# Designing a nanobody against Activating signal cointegrator

Target, Activating signal cointegrator (possibly a single domain): MTSERRPEVHDLKSDPIPFEDAWSGSKKAEVRVNDRNFQVRDWLFVREFREGRVQDREFMARITHIQSGYGLPENLVVLSFQIHEWYVEGQCVTDEQAPVADAYALDIGP

Starting nanobody, numbered sequentially rather than by an antibody scheme: QVQLQESGGGLEQPGGSLRLSCATSGVTGRINVMGWYRQAPGKQRELVATFYDSGSTEYADFVEGRFTISRDNAKNTVYLQMNGLRPEDTAVYYCHARLLSYDGEYLWQYWGQGTQVTVSS

Predicted starting complex, target first:
Amino acid sequence: MTSERRPEVHDLKSDPIPFEDAWSGSKKAEVRVNDRNFQVRDWLFVREFREGRVQDREFMARITHIQSGYGLPENLVVLSFQIHEWYVEGQCVTDEQAPVADAYALDIGP
Amino acid sequence: QVQLQESGGGLEQPGGSLRLSCATSGVTGRINVMGWYRQAPGKQRELVATFYDSGSTEYADFVEGRFTISRDNAKNTVYLQMNGLRPEDTAVYYCHARLLSYDGEYLWQYWGQGTQVTVSS
Repeated sequence: MTSERRPEVHDLKSDPIPFEDAWSGSKKAEVRVNDRNFQVRDWLFVREFREGRVQDREFMARITHIQSGYGLPENLVVLSFQIHEWYVEGQCVTDEQAPVADAYALDIGP
Repeated sequence: QVQLQESGGGLEQPGGSLRLSCATSGVTGRINVMGWYRQAPGKQRELVATFYDSGSTEYADFVEGRFTISRDNAKNTVYLQMNGLRPEDTAVYYCHARLLSYDGEYLWQYWGQGTQVTVSS
């Protein structure tokens, strides 16, 4: 029986194009130098980074699988991930990023 | 309930100094990150400085060595010492905390209400 290690959070920066691809769901894996003891069930907290500045978008993803070997350099791993939360300006994405089914929810009240 | 309370903002002259403080209360779990963001009128909120639970720090490039983040673990308080202030530093400064549950299965972010820093032009 392996002792249970509690998940850690790994802070990463991503260039705009790969960030957008991950944000939109097209990209589901991250290639990184294995210098942080990544484990399955750890969190990736990824911030969009452009021209030396952190931008307003971030996401939190769970590492679901770690690939090594298969011709990869020994210092690299492929981290498969699933995004759990999306943030804009530090706030979890709500209706601001999702299509609003026009104004029906706003106009139905009172 | 987790609360973050900023203080220390105000009006200053170019080249002057201010020290911001952020006290936390109601924390359940482990503070993984504390930091400072700022938002000037008409601009996006931007990261200024981060203090990791490892003791490591990180600064936005525009800080250019002028600001220093520090933490008093006994008080769960984070500080931002701002020196060499410039008019472009004028903004509302927000304290930020990222908490991780004790078992590591949940992560939350919390924000303060903000403190105004104004540097006269």

Every structure and every judgment about binding here comes from computation, not from experiment.

1. Q: What does E105F in CDR3 do to the starting design? A: It ranks worse. The binder's E105 forms salt bridges with target R41 and R62, whereas phenylalanine only rests against P7 and R62. Nonpolar contact seems a poor replacement for charge pairing beside these arginines.

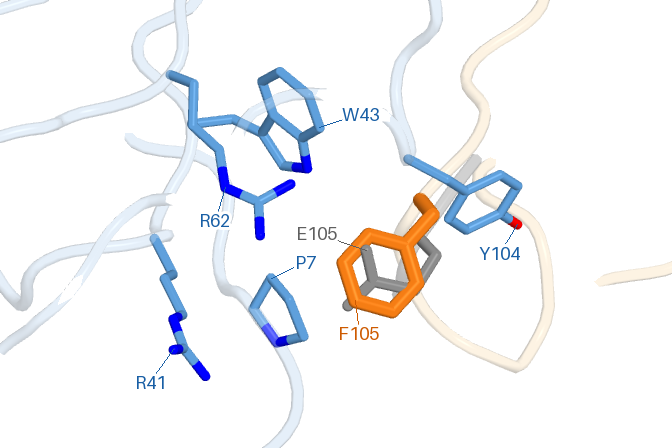
E105F near target P7, R41, W43 and R62, with the old side chain gray, the new one orange and target residues blue. Each close-up shows one of several predicted models, with close polar atoms joined by dashes; a bond that most other predictions lack is treated as absent in the text.

2. Q: How does N32V in CDR1 fare? A: This design ranks below its parent, the best design so far. Asparagine only grazes target V9, while valine packs against V9 and F45. The pose shifts, however: the binder gains contacts through V33 and Y37, but its E46, L47 and F62 lose theirs with target R53 and V54. Those losses may outweigh the gains.

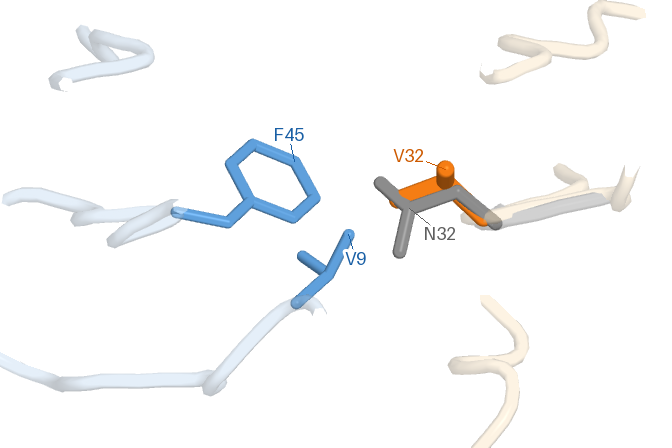
N32V beside target V9 and F45, with the old binder laid onto the new pose.

3. Q: What follows from D103L in CDR3? A: The substitution is predicted to be damaging. Aspartate hardly reaches target R6 and P7; leucine instead lies against target D107 and makes a backbone hydrogen bond to it. The binder picks up other contacts too, while its F62 leaves target R53. These changes do not clearly explain the result.

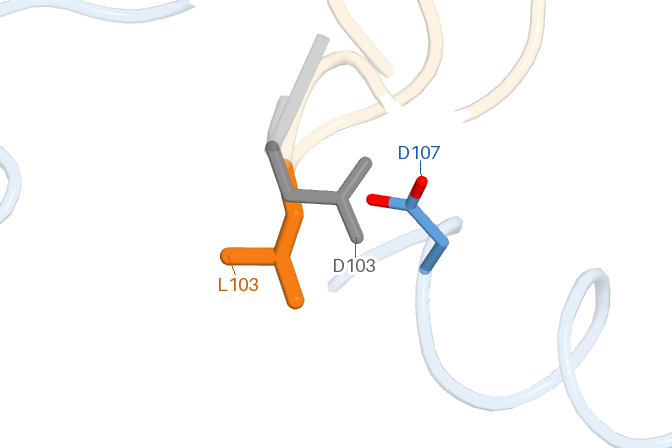
D103L beside target D107, with the old binder laid onto the new pose.

4. Q: What about N32F in CDR1? A: It ranks better and becomes the parent. Where asparagine merely brushed target V9, phenylalanine covers V9, F45 and M60, a nonpolar patch on the target's strands. The pose shifts, bringing binder V33 onto target F45 and binder Y37 onto the loop residues E89 and G90. Salt bridges from binder E46 to target R53 and from binder R98 to target D11 are lost. Valine caused a similar shift without reaching M60, so the ring's fuller coverage probably makes the difference.

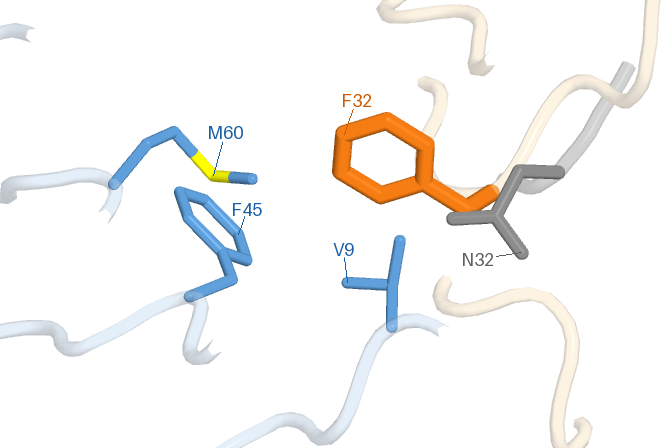
N32F with target V9, F45 and M60.

5. Q: How does G104Q in CDR3 compare with the new parent? A: It ranks far worse. Glycine makes a backbone hydrogen bond to target W43. Glutamine keeps it and adds contacts with P7 and R62, but binder F32 comes off target F45, L100 comes off V9, and Y102 loses its backbone bond to R6. A side chain here seems to disturb how the whole loop sits.

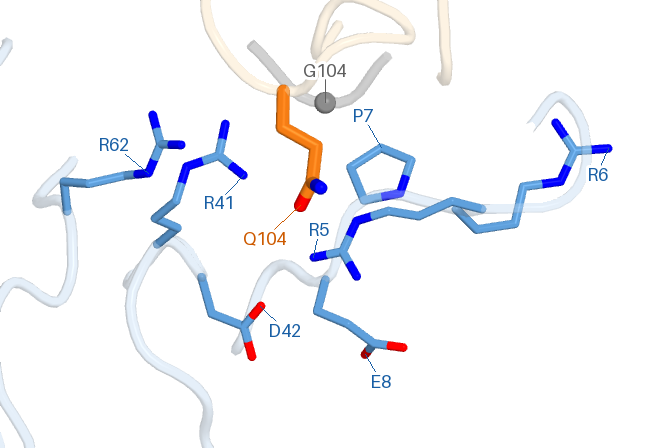
G104Q among target residues R5 to E8, R41, D42 and R62.

6. Q: What is the effect of Y52W in CDR2? A: The design ranks worse. Tryptophan keeps tyrosine's packing on target D11 and F45 and extends to R47. However, binder F32 loses target F45 and M60, and binder E58 pairs with target R47 but also nears the like-charged D11. The larger ring may be pushing CDR1 off the nonpolar patch.

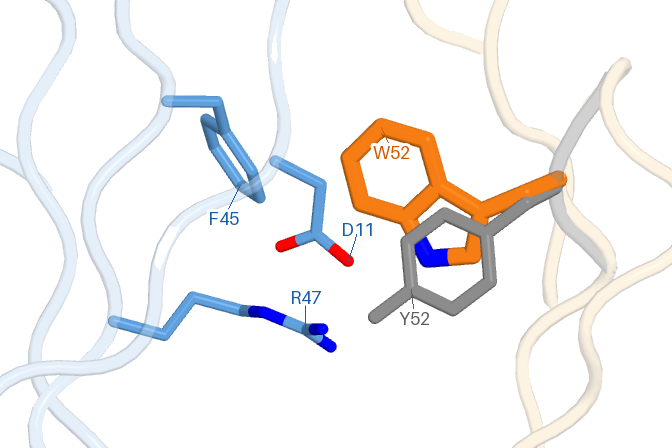
Y52W with target D11, F45 and R47, the old binder laid onto the new pose.

7. Q: Where does L100P in CDR3 leave the design? A: It ranks below the parent. Leucine lies against target E8, V9 and W43, while proline scarcely meets V9. Despite new contacts with target D11 and R47, the binder's R30 loses its salt bridge to target E8, and F32 loses M60. Proline's short reach and constrained backbone could both contribute.

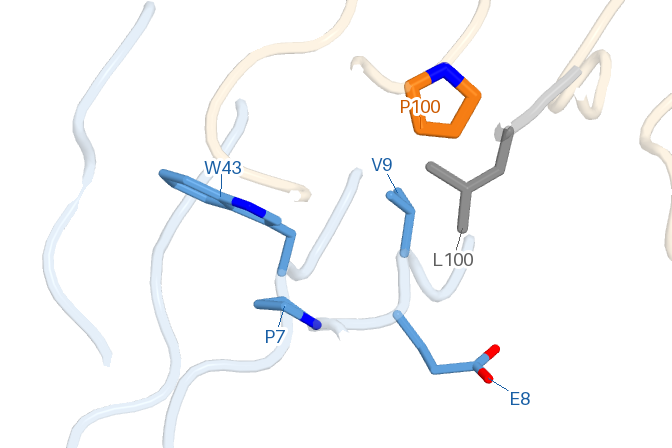
L100P near target P7, E8, V9 and W43.

8. Q: What happens with Y52H in CDR2? A: The substitution is predicted to be tolerated, ranking about level with the parent, which stays. Tyrosine packs on target D11 and F45; histidine gives up F45, hydrogen-bonds to D11 and R47, and rests against R47. Polar contacts appear to make up for the lost packing.

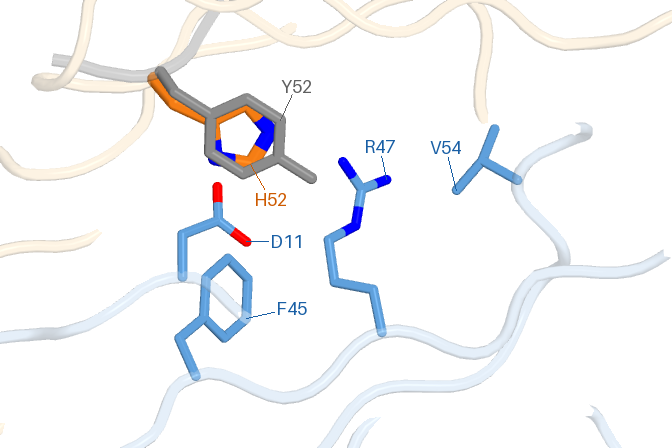
Y52H with target D11, F45, R47 and V54.

9. Q: How does R98F in CDR3 turn out? A: It ranks far worse. Arginine packs against target F45 and Y87, hydrogen-bonds to Y87 and forms a salt bridge with the target's E58. Phenylalanine ends up on target V9, W43 and M60, with the binder in a different pose. Arginine's mix of length and charge may help fix the parent's orientation.

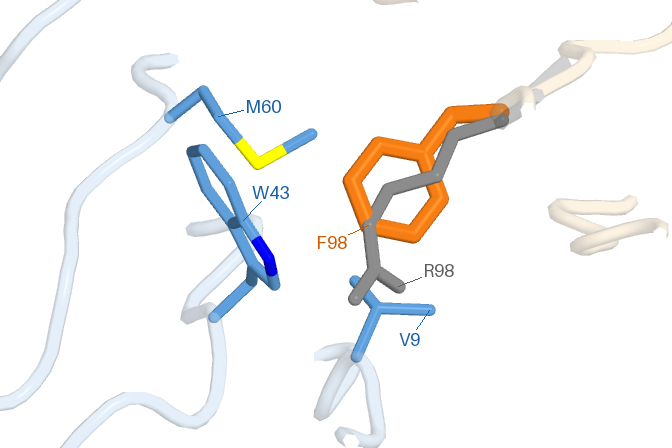
R98F with target V9, W43 and M60, the old binder laid onto the new pose.

10. Q: What comes of D103S in CDR3? A: The ranking is essentially unchanged, and the parent is kept. Serine, like aspartate, makes only glancing contact with target R6 and P7. The negative charge seems dispensable, although the leucine result suggests that not every side chain will do.

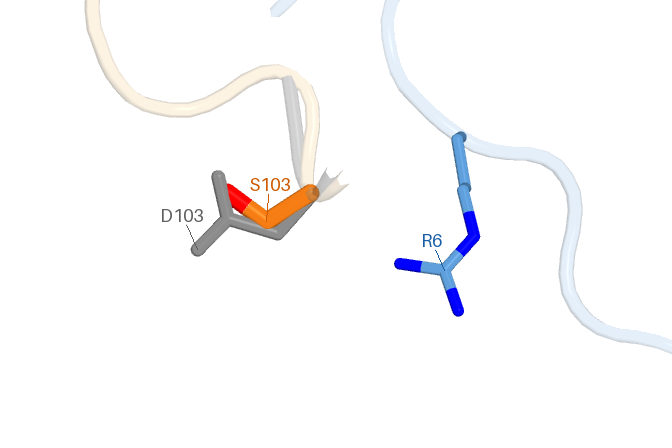
D103S near target R6.

11. Q: What does E105Y in CDR3 bring? A: This substitution is predicted to be damaging. Glutamate's salt bridges to target R41 and R62 vanish, and tyrosine only skims P7, W43 and R62. Both aromatic replacements rank lower, which points to a need for negative charge here.

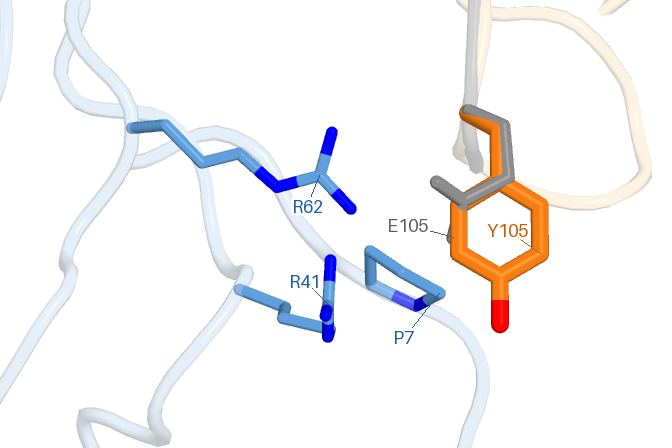
E105Y near target P7, R41 and R62.

12. Q: How does Y52F in CDR2 rank? A: It comes out about even, so the parent stands. Phenylalanine packs on target D11 and F45 just as tyrosine does, suggesting that the hydroxyl adds little. With histidine tolerated and tryptophan worse, ring size seems to matter more than polarity.

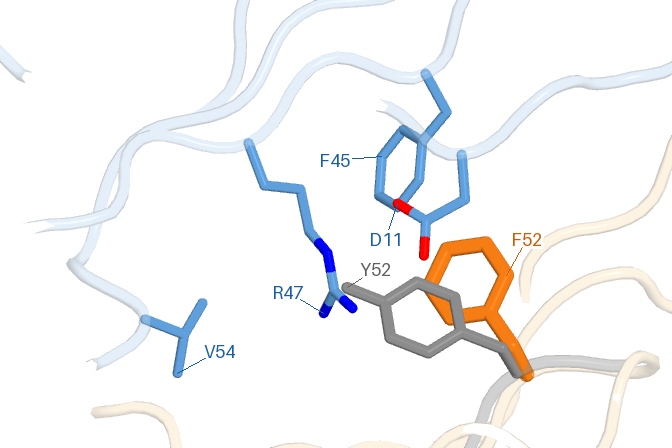
Y52F with target D11, F45, R47 and V54.

13. Q: What results from E58I in the binder's CDR2? A: The substitution is predicted to be advantageous, and this design becomes the parent. Glutamate lies against target K13 and V54 and forms a salt bridge with K13. Isoleucine gives up K13 and packs on F49 and V54, while binder R98 gains a hydrogen bond to the backbone of target G90. Covering these nonpolar side chains appears to be worth more than the charge pair.

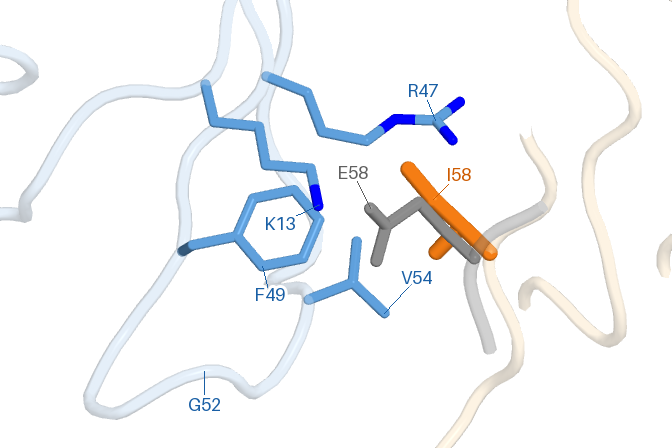
E58I with target K13, R47, F49, G52 and V54.

14. Q: With I58 in place, what does the CDR1 reversion F32N do? A: It ranks far worse. Phenylalanine spans target V9, F45 and M60, but asparagine reaches only V9. Binder L100 also loses target W43, and R98 loses its bond to G90. New contacts from binder Q109 to target Y87 apparently cannot compensate for the uncovered patch.

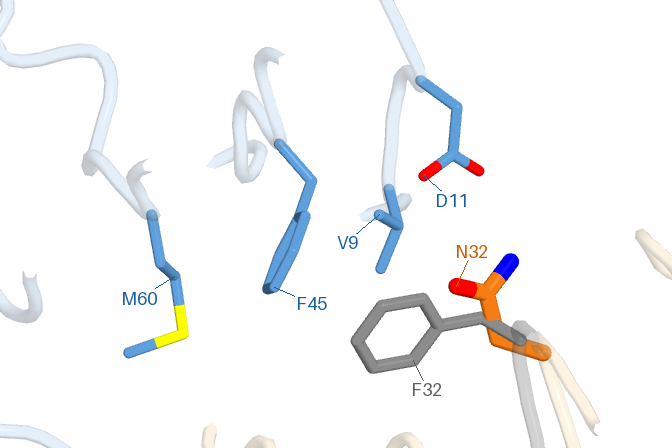
F32N with target V9, D11, F45 and M60.

15. Q: And F32A at the same CDR1 position? A: The design ranks worse than the parent. Alanine just grazes target V9 and leaves F45 and M60. Binder S54 and Y102 gain hydrogen bonds, while R98 moves near the like-charged target R47. A methyl group is probably too small for this patch; why it suffers less than asparagine is unclear from the contacts.

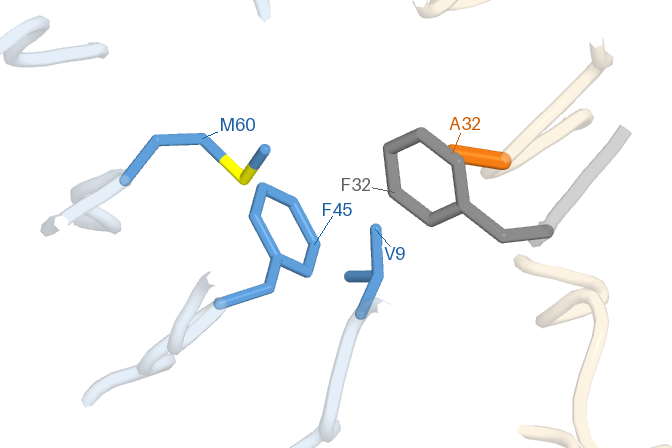
F32A with target V9, F45 and M60.

16. Q: How does F32H in CDR1 compare? A: It is predicted to be tolerated, ranking much like the parent, which is retained. Histidine keeps the packing on target V9 and F45, loses M60 and adds a hydrogen bond to D11. A flat ring seems to be the shared requirement, with a polar contact perhaps standing in for M60.

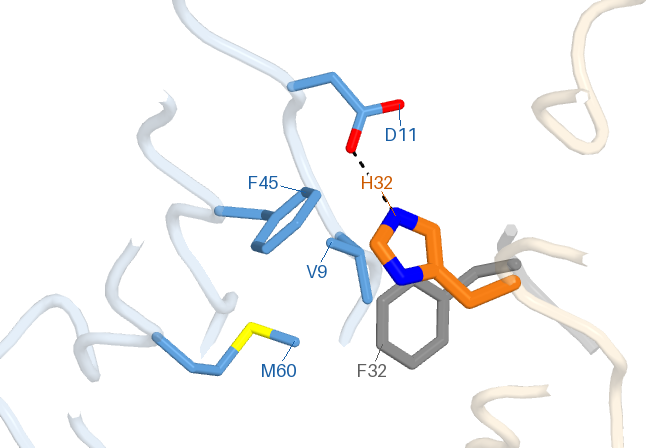
F32H with target V9, D11, F45 and M60.

17. Q: What is the outcome of R98S in CDR3? A: It ranks worse. Arginine engages the target's F45, Y87, E58 and G90 backbone, whereas serine makes no lasting contact. Binder Q109 takes up Y87, but Y102 loses its backbone bond to target R6. Neither a small polar group nor an aromatic ring seems able to supply arginine's reach and charge.

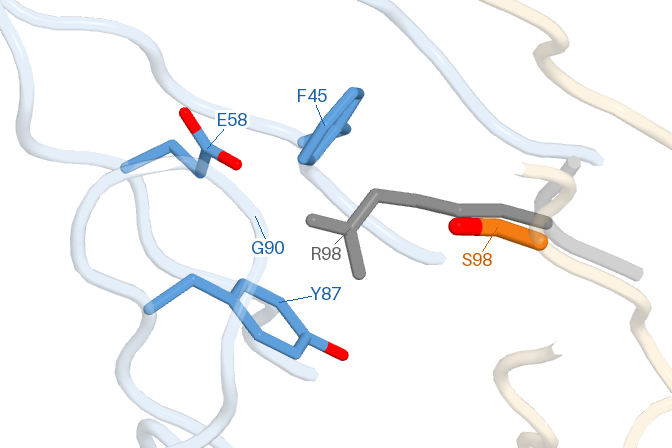
R98S with target F45, E58, Y87 and G90.

The best design overall carries N32F and E58I. It ranks far better than the start, and its interface is predicted with confidence.

Final sequence: QVQLQESGGGLEQPGGSLRLSCATSGVTGRIFVMGWYRQAPGKQRELVATFYDSGSTIYADFVEGRFTISRDNAKNTVYLQMNGLRPEDTAVYYCHARLLSYDGEYLWQYWGQGTQVTVSS

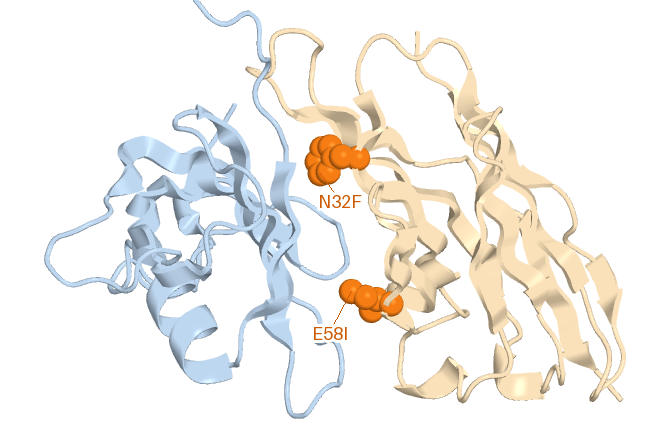
The final complex, with the target pale blue, the binder pale orange and the side chains that differ from the start as orange spheres.

The predictions favor a binder that covers the target's nonpolar strand surface at V9, W43, F45 and M60. That calls for a ring at binder position 32 (phenylalanine or histidine), leucine at 100 and a single ring at 52 (tyrosine, phenylalanine or histidine). At binder position 58, isoleucine against target F49 and V54 is preferred to glutamate.

Around this patch, the predictions favor matched charges: binder R98 for the target's E58 and neighboring Y87, and binder E105 for target R41 and R62. Glycine at 104 appears to let CDR3 sit close, while position 103 accepts aspartate or serine.

The choices predicted to be damaging are small or non-aromatic side chains at 32, tryptophan at 52, phenylalanine or serine at 98, proline at 100, leucine at 103, glutamine at 104 and aromatics at 105. New contacts at a substituted position are not enough on their own, since several lower-ranking designs gain them while losing contacts elsewhere.